# A minibinder on the surface of a ParB partition protein

The binder covers a patch of a ParB/RepB/Spo0J family partition protein where loops meet helices. Aromatic rings, valines, an isoleucine and a methionine form a largely nonpolar surface, with charged side chains around it. All structures and effects described here come from computation, and none from laboratory measurement.

Target sequence: MEEIKSIRISELKDFKNHPFHVQQDIELCALMKSIEDEGVIVPLLVRPNPDGEGYEVIAGHRRKADAGWAGLAEVPAVIRELDDDQAIVAMVDSVRP

Starting binder, 63 residues: SPSEAIYELRRGYRESILKLVLKRVKEGKLDPKEILKRLQKYDEEAWKNIEGYKEFEKYVESQ

The predicted pose of the binder on its target:
């Protein structure tokens, strides 16, 4: 089982500079309050930034946005060594209804 | 409504994924048929109305 690490939000980057849209709304505000009270529980999936420092977010973009808006400096994450195409497949596999 | 808000959040995230996928399949780095199967495995209805899905499906059919 992969170890969960605490990672600074400032070290998290978009996958290969591809922005993911996360819009603020009523449901986002409710999740944000839960995060303020309890923190982020489900870890993000990230990979080491292949082009420099930090990490690229592979899954958990909404949790990153919510944590940032809730004022958290760090989030729990699993760091996984993925190449570009493995990362995209992991993104596809992470989408749930 | 809460249901509409959840749908809109999922829409933006899925659109971003489809942009990445379409780029890489057109570059020959990802197998378009394999990716389509993965998208359809869990919830095809959630993908059918996402911008870019029809273009991707058409691309897969042309291969």

Each round edits the parent sequence, meaning the best binder so far.

## Helix 2 and the start of helix 1

What happens if we change binder Gln40 to Glu? Predicted binding stays about the same, and the parent sequence stands. Neither side chain makes steady contact with the target from this helix 2 position, which may be why the added charge matters little.

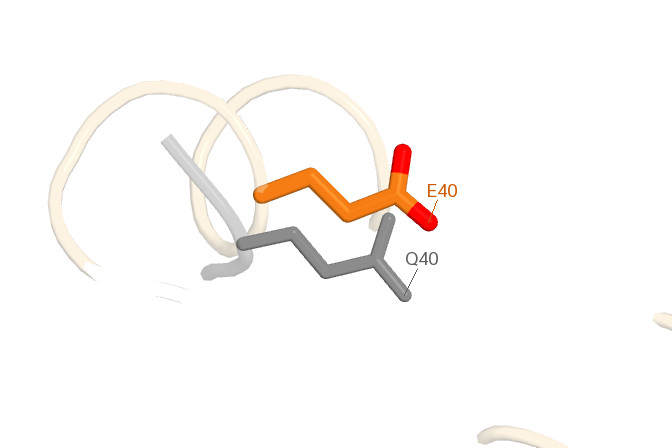
Gln40 to Glu, with the old side chain gray and the new one orange; target residues, blue in close-ups, are too distant to appear here. Only one of the repeated predictions is pictured each time, with dashes for its possible hydrogen bonds; the discussion ignores those that don't recur across predictions.

And Arg10 to Leu, in helix 1? This is predicted to strengthen binding and is carried forward. Arginine only grazes target Pro97 and leucine has no steady partner, but binder Arg14 gains a hydrogen bond to the backbone of target Val95. Removing a positive charge near target Arg96 may also help.

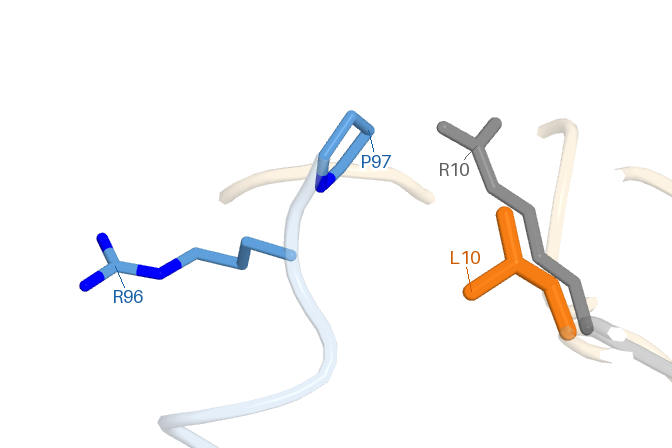
Arg10 to Leu, beside target Arg96 and Pro97.

## Around the target's aromatic loop and Asp85

Suppose we change Leu20 to Gly and Asp43 to Tyr together? The design is far less likely to bind, by the model, which cannot place it reliably. In the parent, Leu20 rests against target Phe15, His18, Phe20 and Met91, while the loop residue Asp43 meets target Pro97. Glycine would remove that nonpolar packing and could loosen helix 1, though the tyrosine may share the blame.

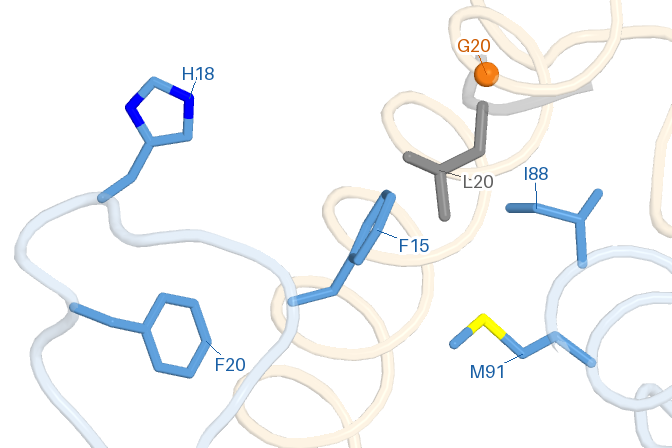
Leu20 to Gly, with target Phe15, His18, Phe20, Ile88 and Met91.

What does Lys29 to Arg do in the loop after helix 1? It is expected to reduce affinity. Lysine only brushes target Asp85, whereas arginine lies against it and forms a salt bridge. The contacts do not explain the loss, and they warn us that a new charge pair need not improve a design.

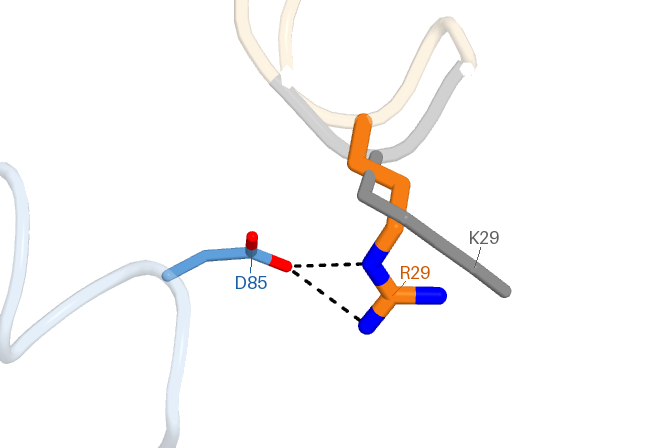
Lys29 to Arg, beside target Asp85.

How about Leu20 to Gln with Arg24 to Tyr? Binding is predicted to weaken greatly, and no dependable arrangement emerges. Glutamine is close to leucine in size but would bring a polar amide into nonpolar surroundings. Tyrosine cannot reproduce the salt bridge from Arg24 to target Asp85. This round cannot separate the two effects.

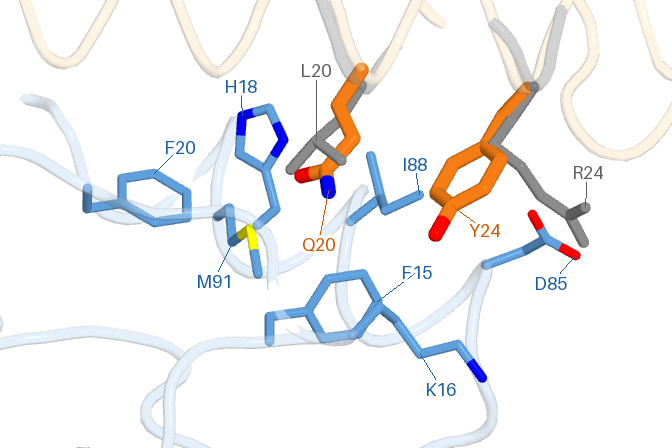
Leu20 to Gln and Arg24 to Tyr, laid onto the parent's pose, near target Phe15, Phe20, Asp85, Ile88 and Met91.

What follows from Tyr13 to Asn and Ser16 to Leu, midway along helix 1? The pair is expected to reduce affinity, and the binder's placement becomes uncertain. In the parent, Tyr13 lies against target His61 and Ser16 against target Phe20. Asparagine may be too short to cover the first site, or leucine too bulky for the second.

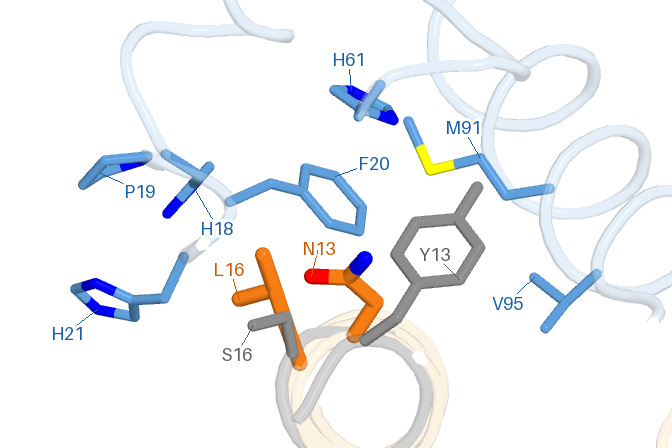
Tyr13 to Asn and Ser16 to Leu, near target His18, Phe20, His61 and Val95.

## Around target Val92 and Asp93

Where do Arg24 to Ala and Tyr42 to Gln take us? They are predicted to strengthen binding, and both enter the parent sequence. Alanine gives up the salt bridge to target Asp85 and scarcely reaches target Ile88. In helix 2, position 42 trades contact with target Arg96 for a hydrogen bond to the backbone of target Val92, while binder Ile17 gains contact with target Phe20. Either edit could be responsible, but that salt bridge is evidently dispensable in the model.

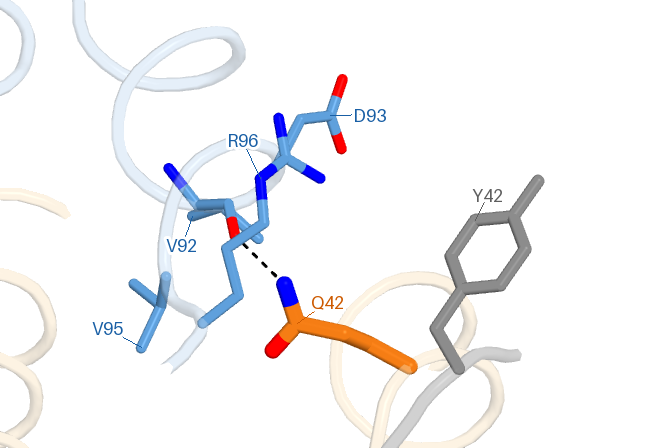
Tyr42 to Gln, with target Val92, Asp93, Val95 and Arg96.

What if we now change Gln42 to Ser, along with Lys26 to Glu? The model finds this design less likely to bind. Position 26 has no steady target contact in either form. Serine loses the hydrogen bond to target Val92 and only skims the surface, suggesting that glutamine's reach is useful, although the charge reversal could also contribute.

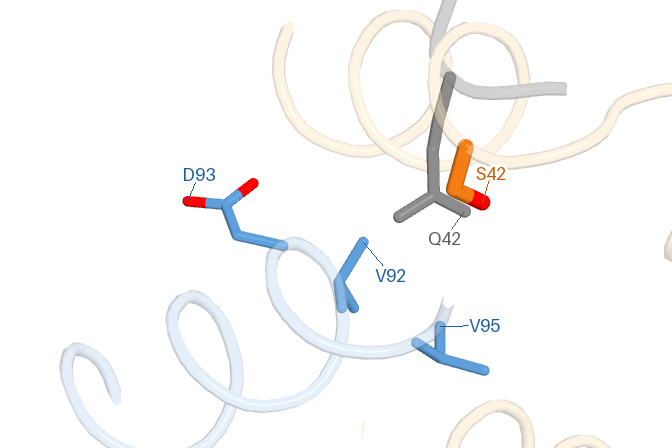
Gln42 to Ser, with target Val92, Asp93 and Val95.

What would you expect from Ala5 to Trp with Arg38 to Lys? Predicted affinity falls sharply. Lysine preserves both the contact with target Val89 and the salt bridge to target Asp93, and also reaches target Val92. Tryptophan meets target Ile26 where alanine meets target Leu28. Little is visibly lost, so the contacts leave this large drop unexplained.

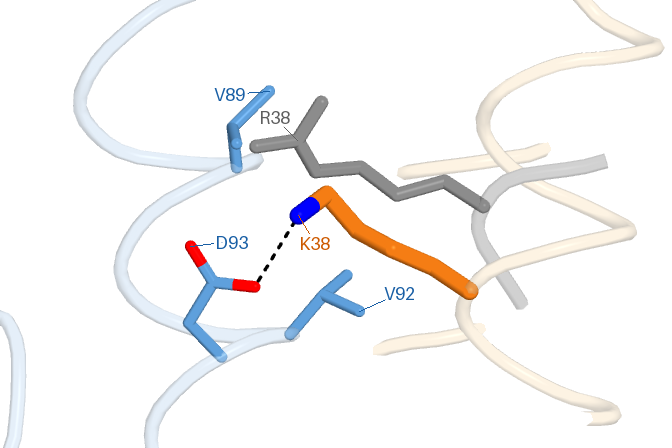
Arg38 to Lys, with target Val89, Val92 and Asp93.

## Along helix 1 and its adjoining loop

How does the binder respond to Ala5 to Leu and Tyr13 to Glu? Expected affinity is about unchanged, and neither edit is kept. Leu5 only grazes target Glu27. Glutamate loses tyrosine's hydrogen bonds to target His61 and the backbone of target Ile58, yet still lies against target Phe20 and Val95. Its carbon stem may supply enough packing, or new contacts from binder Arg14 and Trp47 to target Val95 may compensate.

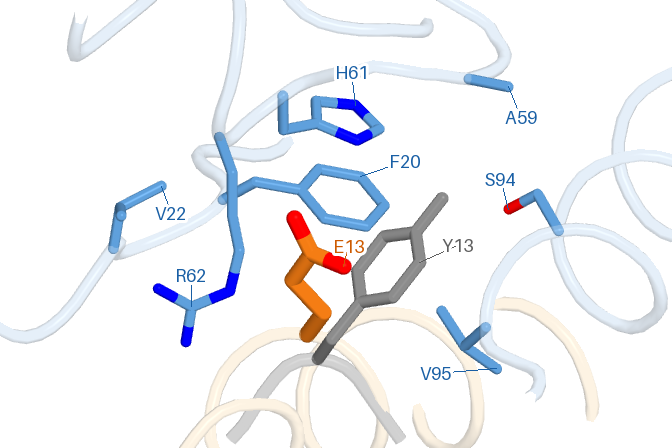
Tyr13 to Glu, near target Phe20, His61, Arg62 and Val95.

And two aromatic rings, from Ala5 to Phe and Leu10 to Tyr? Predicted binding holds level, so the parent stays. Phe5 hardly reaches target Glu27. Tyr10 keeps leucine's contacts with target Arg96 and Pro97, adds target Arg62 and hydrogen-bonds to the Arg96 backbone. Meanwhile binder Leu30 loses touch with target Ile88, so gains and losses may cancel.

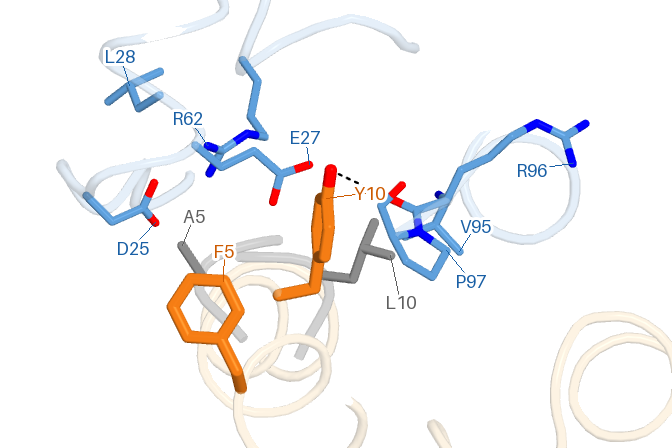
Leu10 to Tyr and Ala5 to Phe, near target Glu27, Leu28, Arg62, Arg96 and Pro97.

What comes of Leu20 to Ala combined with Gln42 to Ser? The pair is predicted to weaken binding. Alanine still meets target Phe15 and Ile88 but no longer reaches target His18, Phe20 or Met91. The binder shifts, making new contacts near its N terminus while its Ser16 and Ile17 leave target Phe20. Serine keeps the hydrogen bond to target Val92 this time, which points toward lost packing at position 20 without proving it.

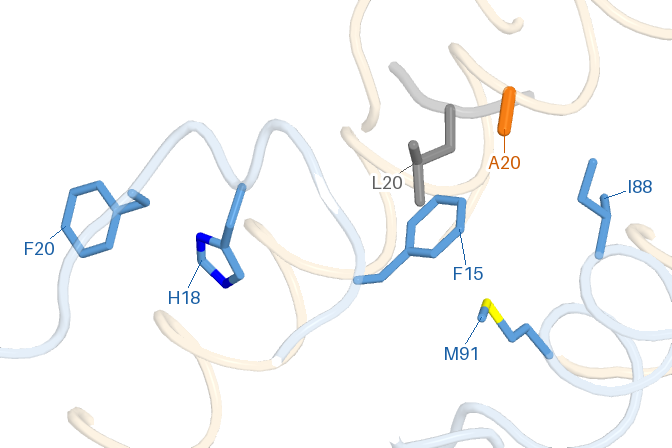
Leu20 to Ala, with target Phe15, His18, Phe20, Ile88 and Met91.

What about the single edit Leu30 to Tyr, in the loop? The design becomes far less likely to bind, by the model, and has no trustworthy position on the target. Leucine sits against target Asp85 and Ile88. A longer, rigid ring may not fit there, or may disturb the turn between the binder's helices.

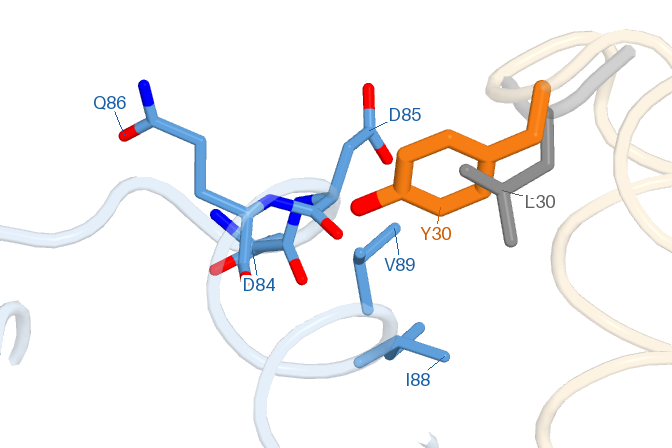
Leu30 to Tyr, laid onto the parent's pose, near target Asp85, Ile88 and Val89.

What if we pair Leu10 to Phe with Tyr13 to Leu? This is expected to enhance affinity, and both edits join the parent sequence. Phe10 reaches target Arg62 as well as Arg96 and Pro97, and a flat ring suits the faces of arginine and proline. Leu13 keeps contact with target Phe20 and His61 without tyrosine's hydrogen bonds. Binder Ser16 also gains a hydrogen bond to the backbone of target Pro19. Since the round with Tyr10 brings no net gain, a ring at position 10 may not be the whole explanation.

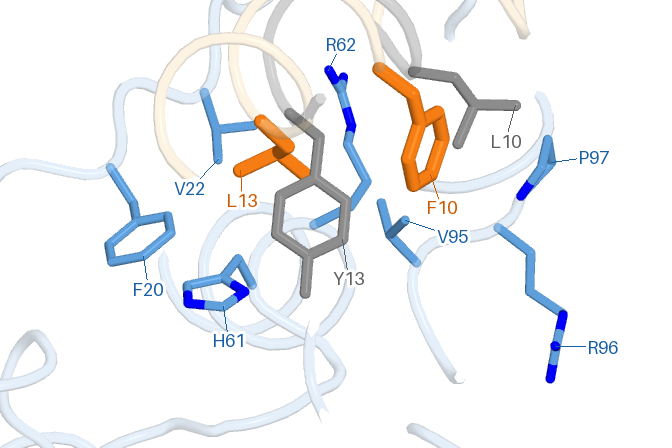
Tyr13 to Leu and Leu10 to Phe, near target Phe20, His61, Arg62, Arg96 and Pro97.

How do Arg14 to Met and Ile17 to Val fare? They are predicted to weaken binding. Position 14 still meets target Val95, and position 17 still meets target Met91, Val92 and Val95, so their own contacts offer no explanation. The cost may be indirect: binder Leu39 leaves target Val92, and binder Gln42 moves its hydrogen bond from the backbone of target Val95 to that of Val92.

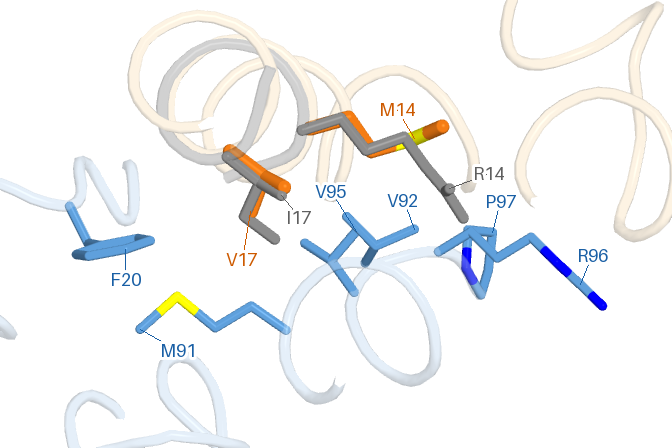
Ile17 to Val and Arg14 to Met, near target Phe20, Met91, Val92 and Val95.

What does Ala5 to Leu do on its own? Expected affinity is much the same, and alanine stays. In this parent, alanine has no steady partner, while leucine lies against target Glu27 and Leu28. Added contact at this edge of the interface seems to be worth little.

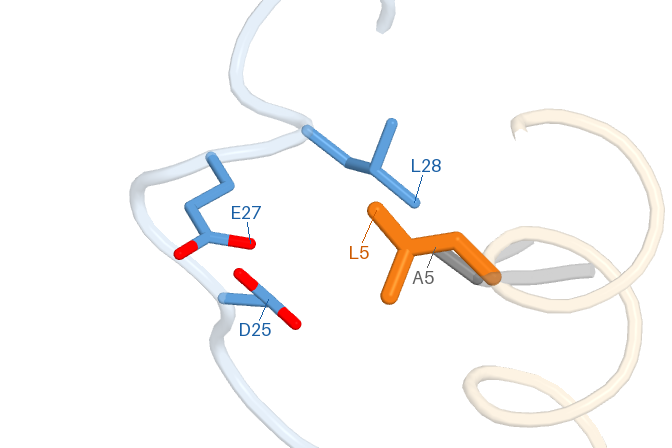
Ala5 to Leu, with target Asp25, Glu27 and Leu28.

And Leu13 to Ala together with Ile17 to Thr? Binding is predicted to weaken greatly, with no reliable placement of the binder. In the parent, these residues between them cover target Phe20, His61, Met91, Val92 and Val95. Shortening one and making the other polar probably leaves this surface poorly covered, though we cannot tell which edit costs more.

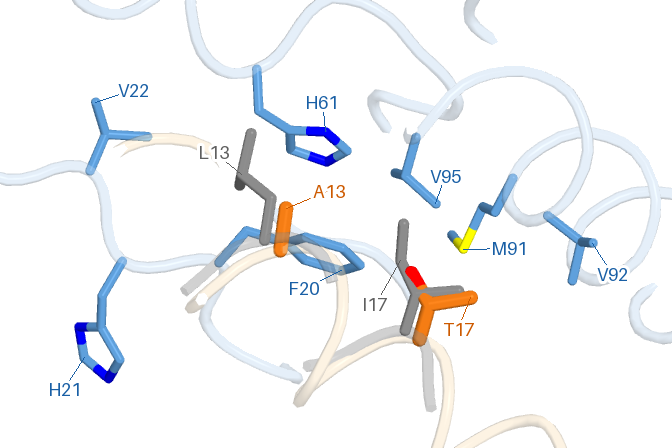
Ile17 to Thr and Leu13 to Ala, near target Phe20, His61, Met91, Val92 and Val95.

## The whole interface

The best design overall is the one formed by Leu10 to Phe and Tyr13 to Leu. It differs from the start by carrying Phe10, Leu13, Ala24 and Gln42. By the model, it is far more likely to bind than the starting binder, and its interface is predicted with confidence.

Final sequence: SPSEAIYELFRGLRESILKLVLKAVKEGKLDPKEILKRLQKQDEEAWKNIEGYKEFEKYVESQ

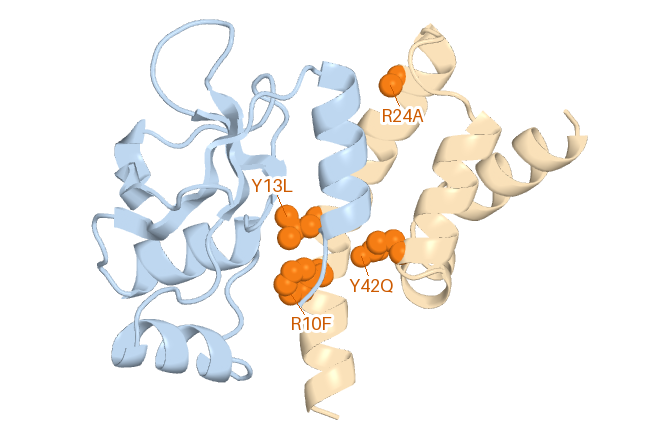
The final complex, with the target pale blue, the binder pale orange and side chains that differ from the start as orange spheres.

So what does this target want from a binder? The predictions favor a nonpolar stripe along helix 1. Binder Leu20 fills the patch around target Phe15, Phe20 and Met91, Ile17 covers target Val92 and Val95, and Leu13 meets target Phe20 and His61. Position 13 seems to need reach more than hydrogen bonding. Alongside these, the favored design sets the ring of Phe10 against target Arg62, Arg96 and Pro97, and the small, polar Ser16 against the target's aromatic loop.

From helix 2, the predictions favor Arg38 paired with target Asp93, Leu39 on target Val92, and Gln42 reaching the target's backbone. They disfavor tyrosine in place of Leu30, arginine in place of Lys29, and designs that shrink binder positions 17 or 20 or make them polar, though that last lesson rests on paired edits. Extra bulk at position 5 and salt bridges to target Asp85 show no predicted benefit.